# Refining a minibinder against an MLP-like protein

The target is an MLP-like protein from the olive family, Oleaceae. Its site combines an exposed strand edge near the N-terminus with a neighbouring helix.

Target sequence: MGLKGKLTAQIELRAGGDVFHDLFRYTPHQIPNISPTTIQGCELHEGEWGTVGSVYTWKYTHDGKPQVAKEVIESIDEEKRSVTFKLIEGDLLESLKAFKVGFHVETHGDIDLVTWTLEYEKLNDDVDDPITLLGFCIKLAKDIESHHLKAV

Starting binder, 84 residues: EEKKPVPITLKAPPHPKIDEAYEAAKEALKGLVTEEEADEVGLKLLEEVVKVIRKEMNVRIVEAILTIPSPKGKLELVVDYEPV

Co-folded model of the target and the binder:
């Protein structure tokens, strides 16, 4: 029985200089302006932006449905430019017993290699692995790249 | 202008069902993959491989890693699984 799983997407973005990490870590409230078809809102519920233990509320669209998630920053790794968010409330808990989404970023000049990781436990075997959510993450990364390229 | 094919690779522990799914996906994708289409194609490939693993094999998925190409990159799917 394998209710737990891990899905990872690695994407090279022409948005180097730590654009991706800096956005998610310190100014995620700008993301709805950058990728409005994926994320419509990001609010700080508790704590401070970019700190372990802070709690964010996300309003987003997944599979054509508006959804909400409340997530806590579980861990940060400064050297890897890594942030992990742990789901504590939201629509995803209707199908998942547990969910974490995180990323890390390697910067090489004008290129950032972004690695998205989803770790999850499904409520039961009838639940699909969240591949469409991985697609959501890829779309978001591509919109961030596009936004950056227009500014430069 | 001509479409530029994106190289596609699958890395997984050898298994006839996985090999069969990969080859079927490659055949279905012939002549249709560009850099702009790579993420959609990669997600579809991942979906088909995961379906085979979940429905036809008695194994547990440990991790599936999809690498989306940028210029000069390739589309790569790495799947690790173990017996249930």
């Amino acid at each position: 029985m394998g209710l737990k799983g891990k899905l990872t997407a690695q994407i090279e973005l022409r948005a180097g200089g730590d654009v991706f990490h800096d956005l998610f870590r310190y100014t995620p409230h700008q993301i709805p302006n950058i990728s409005p078809t994926t994320i419509q809102g990001c609010e700080l519920h508790e704590g401070e932006w970019g700190t372990v233990g802070s709690v964010y509320t996300w309003k987003y669209t997944h599979d054509g449905k508006p959804q909400v998630a409340k997530e806590v920053i579980e861990s940060i790794d400064e050297e890897k430019r890594s942030v992990t968010f742990k789901l504590i409330e939201g629509d995803l808990l209707e199908s998942l017993k547990a969910f974490k989404v995180g990323f890390h970023v390697e910067t090489h000049g004008d290129i950032d290699l972004v690695t998205w990781t989803l770790e999850y436990e499904k409520l039961n075997d009838d639940v699909d692995d969240p591949i469409t959510l991985l697609g959501f993450c890829i779309k978001l990364a591509k919109d961030i790249e596009s936004h950056h390229l227009k500014a430069v | 202008e001509e479409k530029k094919p994106v190289p596609i690779t699958l890395k997984a522990p050898p298994h006839p069902k996985i090999d069969e799914a990969y080859e079927a996906a490659k055949e279905a994708l012939k002549g249709l993959v560009t850099e702009e289409e790579a993420d959609e194609v990669g997600l579809k490939l991942l979906e088909e491989v995961v379906k085979v693993i979940r429905k036809e094999m008695n194994v547990r998925i440990v991790e599936a890693i999809l690498t989306i190409p940028s210029p000069k990159g390739k589309l790569e799917l790495v799947v690790d699984y173990e017996p249930v």

The binder's strand 2 pairs with the target's strand around K6, T8 and Q10, while its helix 2 lies against target I131, L134, G135 and I138. All structures and binding effects here are computed estimates that await experimental confirmation.

Each round makes swaps in the running best, initially the starting binder. Swaps always name binder residues.

## The paired strand and the helix beside it

With E63L and A64L in place, the binder is predicted to underperform the running best. In strand 2, binder E63 forms a salt bridge with target K6 and a hydrogen bond to T8, while binder A64 pairs with both through its backbone. Neither leucine keeps a steady contact, and the pose shifts.

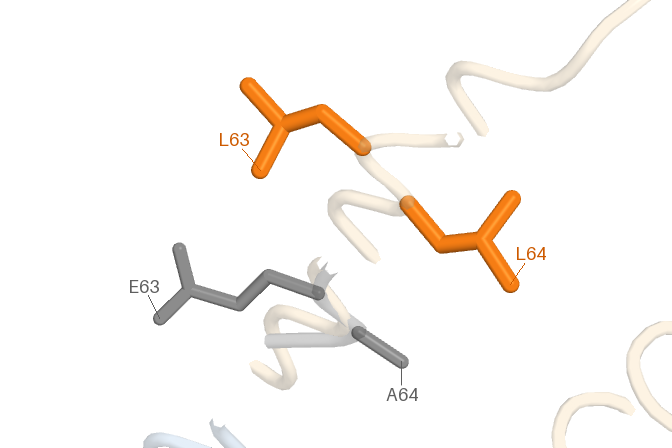
E63L and A64L with the old binder laid onto the new pose, old side chains gray and new ones orange; target residues, blue in close-ups, are too distant to appear. Each close-up shows one of several predicted models, with close polar atoms joined by dashes; some don't hold up in repeat predictions, and the text doesn't count them.

The predicted consequence of A64R and L66F is weakened binding. Both original residues make backbone hydrogen bonds, binder L66 with target T8 and Q10. The variant finds no reliable placement, perhaps because larger side chains crowd the pairing.

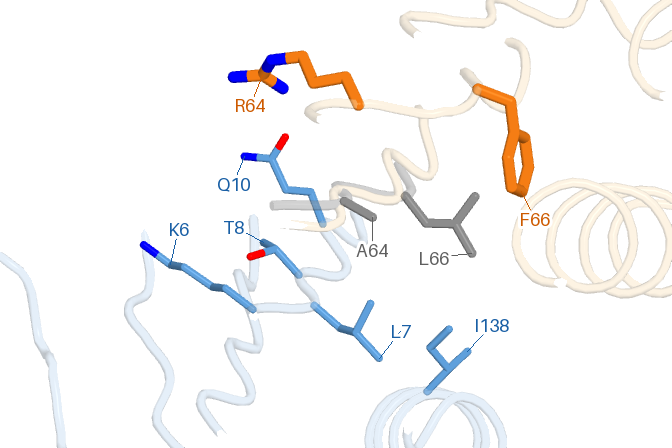
A64R and L66F laid onto the earlier pose, near target K6, L7, T8, Q10 and I138.

For this binder, L43R with E63F is expected to hinder binding severely. Binder L43, in helix 2, rests against target L134, G135 and I138. Arginine brings charge to that nonpolar patch, while phenylalanine cannot form the salt bridge. No convincing complex emerges.

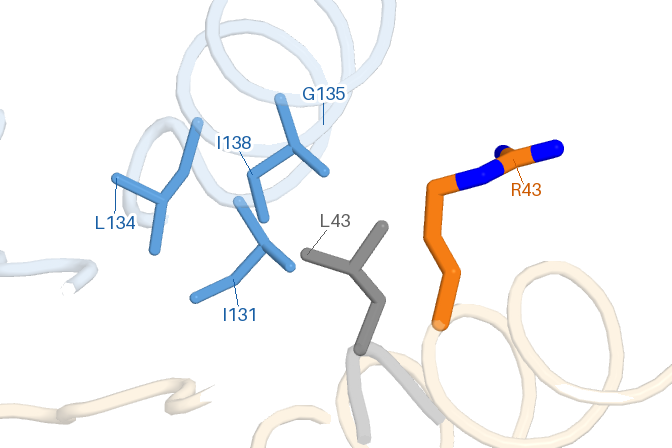
L43R beside target I131, L134, G135 and I138.

The next change is L43N with L46D, and the modelled hold is far looser. Binder L46 covers target I131, beside the patch under binder L43. The pose becomes uncertain, plausibly because polar groups are costly to bury against hydrocarbon.

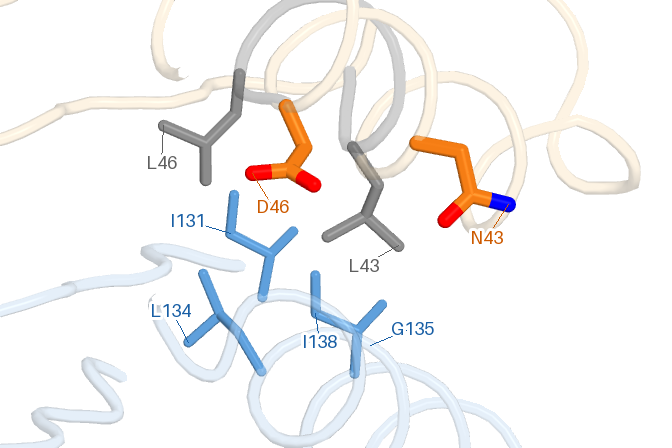
L43N and L46D laid onto the earlier pose, near target I131, L134, G135 and I138.

The binder with E63Q and I65S is a weaker predicted hit than the running best. Glutamine removes the charge facing target K6, and serine offers less surface than the isoleucine lying across target T8 and Q10. Without a dependable pose, either could be responsible.

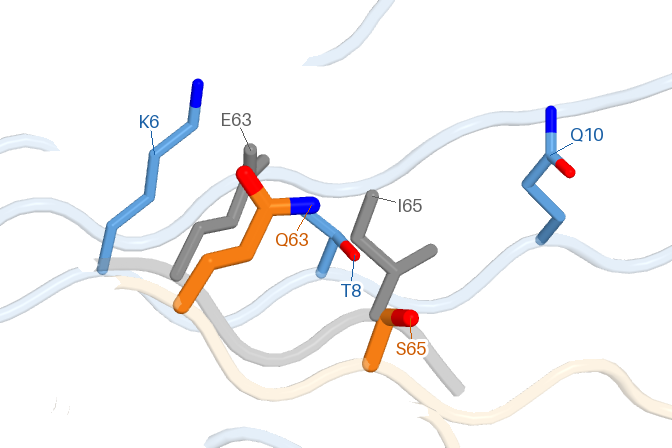
E63Q and I65S with target K6, T8 and Q10.

E63W with L66Q is worth a look, because it greatly impairs computed binding. Tryptophan cannot pair with the charge of target K6, and glutamine puts a polar group amid the paired strand. The variant has no settled position on the target.

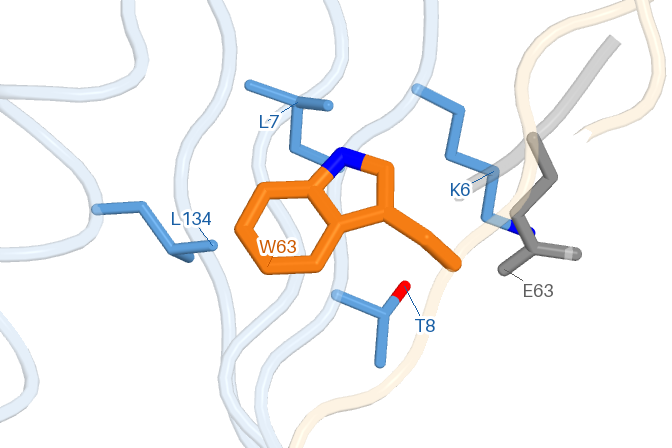
E63W laid onto the earlier pose, near target K6, L7, T8 and L134.

Carrying L46Y and L66N, the binder falls far below the running best in prediction. Tyrosine may be too bulky over target I131, and asparagine favors strand geometry less than leucine does. These remain guesses, since the placement is unreliable.

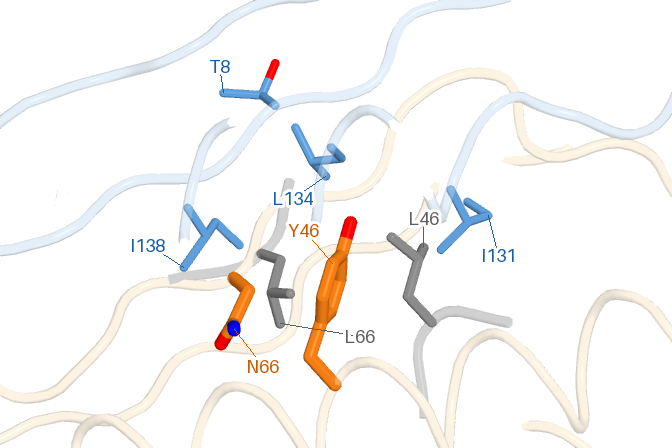
L46Y and L66N with target T8, I131, L134 and I138.

A64E and L66W bring greatly weakened binding in the model, with no trustworthy pose. The original contacts here run through the backbone, yet side chains can still matter: added charge and bulk may keep the strands from meeting.

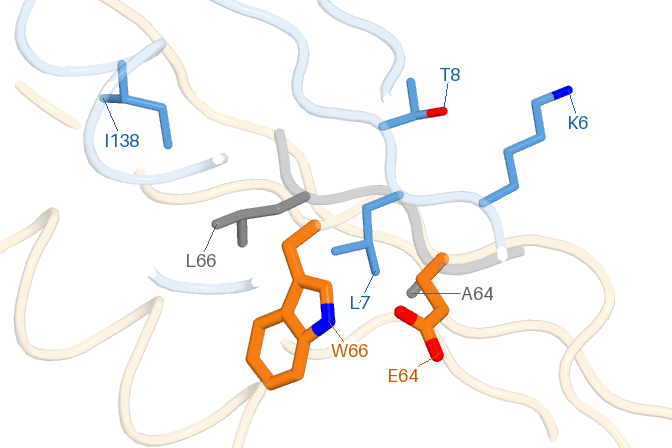
A64E and L66W with target K6, L7, T8 and I138.

Together, L43M and A64N are predicted to hinder binding badly. Methionine stays nonpolar over the target helix but is more flexible than leucine, while asparagine adds size and polarity opposite target K6 and T8. No clear pose separates their effects.

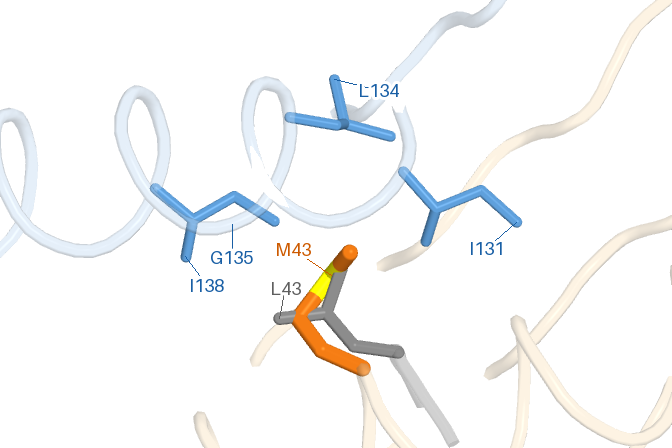
L43M beside target I131, L134, G135 and I138.

With the change to L43Q and L46A, the expected hold is much looser and the placement doubtful. One leucine turns polar and the other shrinks, probably leaving target I131 and its neighbours poorly covered. The starting binder remains the running best.

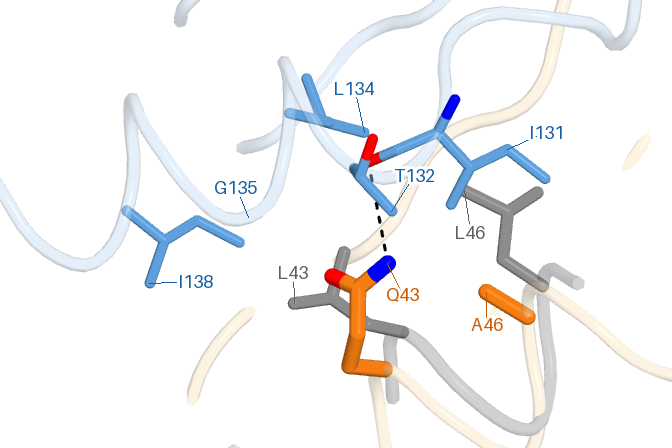
L43Q and L46A with target I131, T132, L134, G135 and I138.

## The end of strand 2 and surrounding contacts

The binder with P69K and P71L is a stronger predicted hit than the running best. Binder P69 has no steady contact, and P71, in the following loop, only grazes target R14. Now the lysine lies against target E12 and L113, while the leucine meets E12, R14 and I111 and makes a backbone hydrogen bond to E12.

Proline lacks a backbone NH and restricts the chain, so replacing these two plausibly lets the interface extend. Both swaps carry forward.

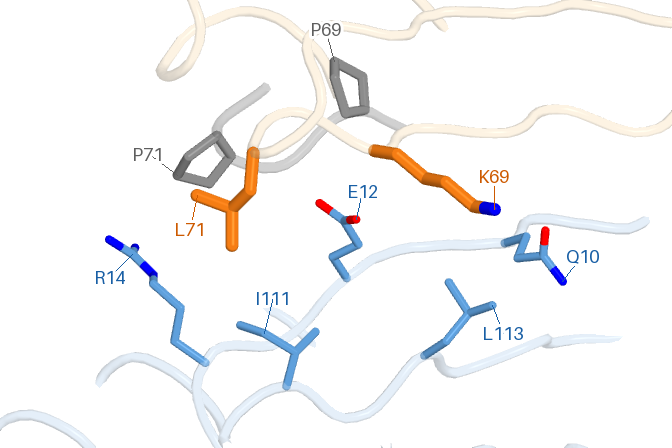
P69K and P71L with target Q10, E12, R14, I111 and L113.

The combination of E47A, N58D and K69G improves computed binding. Binder A47 keeps the contact with target I131, perhaps suiting it better than a charged glutamate. Binder loop position 58 stays out of steady contact, and G69 only brushes target E12.

Elsewhere, binder R54 regains a hydrogen bond to the backbone of target G2, and binder E63 regains one to target T8. No swap can be credited alone, and all three are kept.

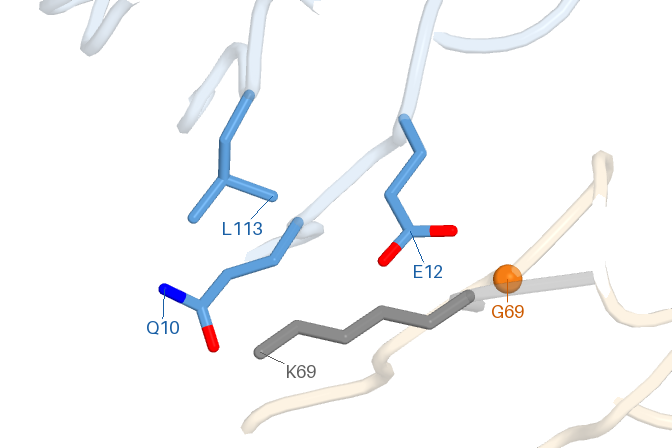
K69G near target Q10, E12 and L113.

With L43H, E63D and L66H in place, the binder is predicted to underperform the running best by a wide margin. Polar rings replace leucines at the target's helix and strand, and aspartate shortens the reach toward target K6. No credible pose results.

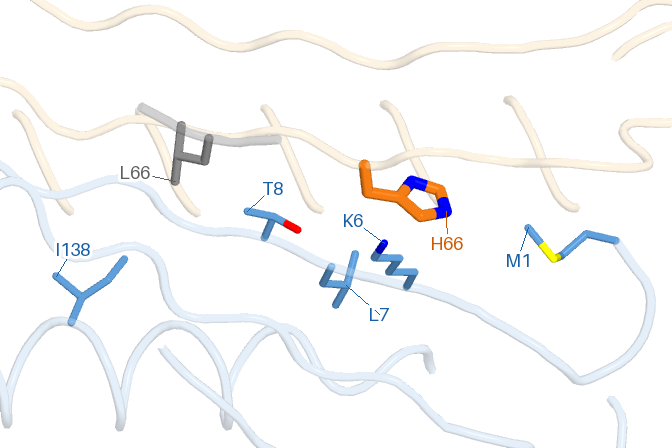
L66H laid onto the earlier pose, near target M1, K6, L7, T8 and I138.

The modelled consequence of T9S and G69K is strengthened binding. Binder position 9, in strand 1, has no steady contact either way. The restored lysine lies against target E12, and binder I68 gains contact with target I11. Lysine may support the strand better than flexible glycine, though its effect is not isolated. This becomes the running best.

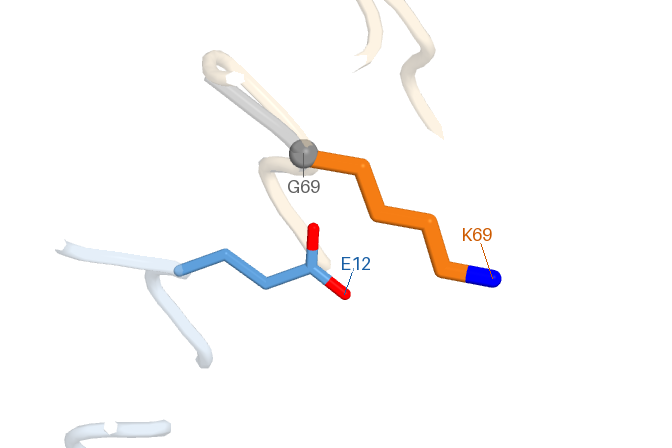
G69K beside target E12.

## The helix 2 tip and the strand 2 side chains

R54L with I68V is expected to hinder binding greatly. Binder R54 forms a salt bridge with target D129 and hydrogen bonds to the backbone of G2 and K4; leucine can make none of these. Binder V68 keeps its backbone pairing but loses isoleucine's packing against target I11 and I138. Both losses probably matter.

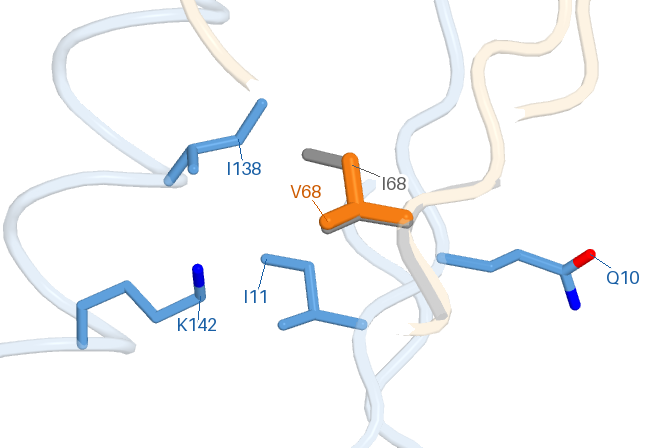
I68V with target Q10, I11, I138 and K142.

After E63Q and K69Y, the predicted hold is neither tighter nor looser. Glutamine loses the salt bridge to target K6 but keeps its packing and the hydrogen bond to T8. Tyrosine, like lysine, rests on target E12. Neither charge appears essential here, although the swaps could offset each other. The running best stays.

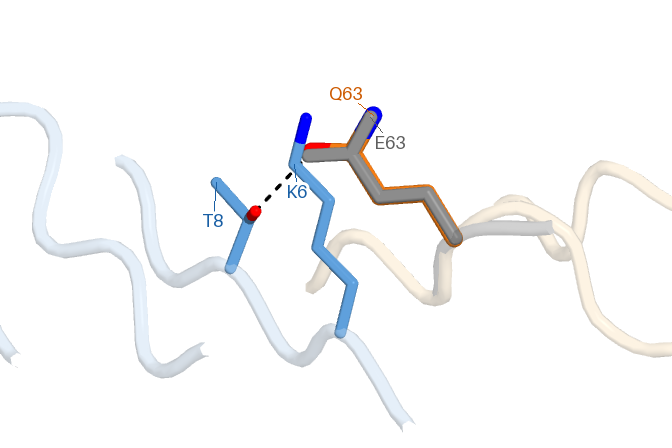
E63Q with target K6 and T8.

The binder with K55F and K69H is a far weaker hit in the model. Binder position 55 has no steady contact before or after, and histidine scarcely reaches target E12. Binder E35 and D39 also lose their salt bridges to target K142. The local contacts do not explain so large a drop, and neither swap is kept.

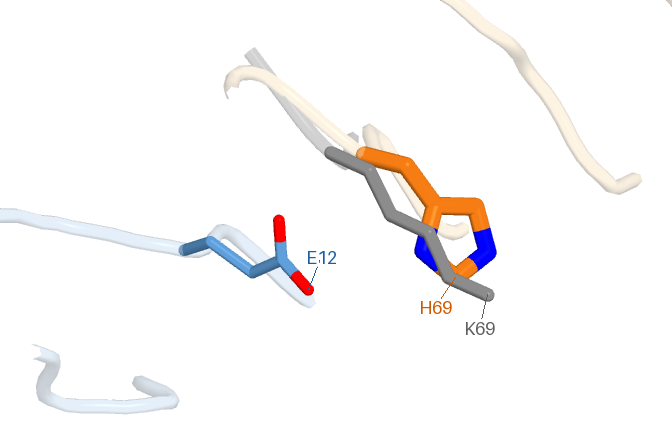
K69H beside target E12.

R54K with I65P sharply impairs predicted binding. Lysine keeps the salt bridge to target D129 but loses arginine's hydrogen bonds to the target backbone. Proline gives up the packing on target T8 and Q10 and likely distorts the strand. The pose shifts, and binder L43 loses contact with target L134 and I138.

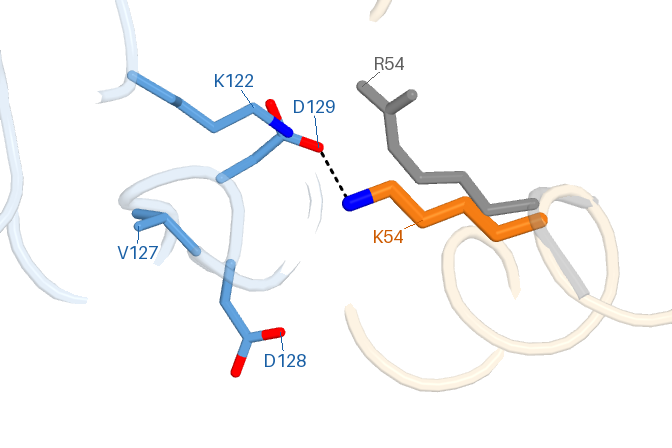
R54K with the old binder laid onto the new pose, near target K122, V127, D128 and D129.

## What this target wants from a binder

The overall best carries T9S, E47A, N58D, P69K and P71L. It is predicted to bind far better than the start, with a confidently modelled interface.

Final sequence: EEKKPVPISLKAPPHPKIDEAYEAAKEALKGLVTEEEADEVGLKLLAEVVKVIRKEMDVRIVEAILTIKSLKGKLELVVDYEPV

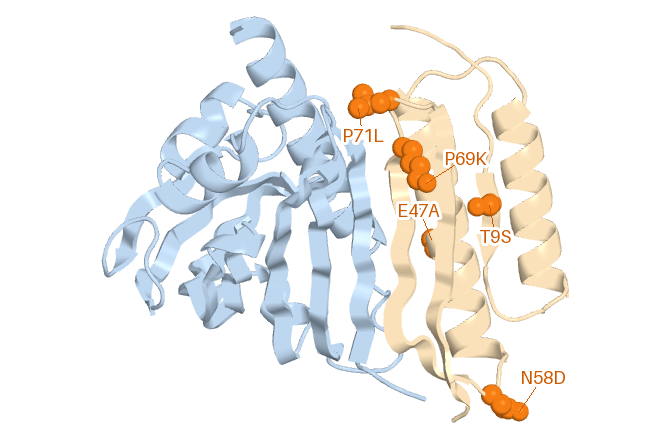
The final complex, with the target pale blue, the binder pale orange and side chains that differ from the start as orange spheres.

Since swaps always come in groups, individual preferences are inferred. The predictions favor a regular strand pairing with the target from K6 to E12, with small binder A64 and nonpolar I65, L66 and I68. Binder position 63 suits glutamate, or apparently glutamine, reaching target T8. Further along, they favor lysine or possibly tyrosine at 69 against target E12, and leucine at 71 against target R14 and I111.

In helix 2, they favor binder L43, L46 and A47 over the target's nonpolar patch around I131. Polar contacts flank it: binder R54 reaches target D129 and the N-terminal backbone, while binder E35 and D39 meet target K142.

They disfavor polar replacements for the helix leucines, added bulk or polarity at binder positions 64 and 66, loss of the arginine at 54, and proline within or just after the pairing strand.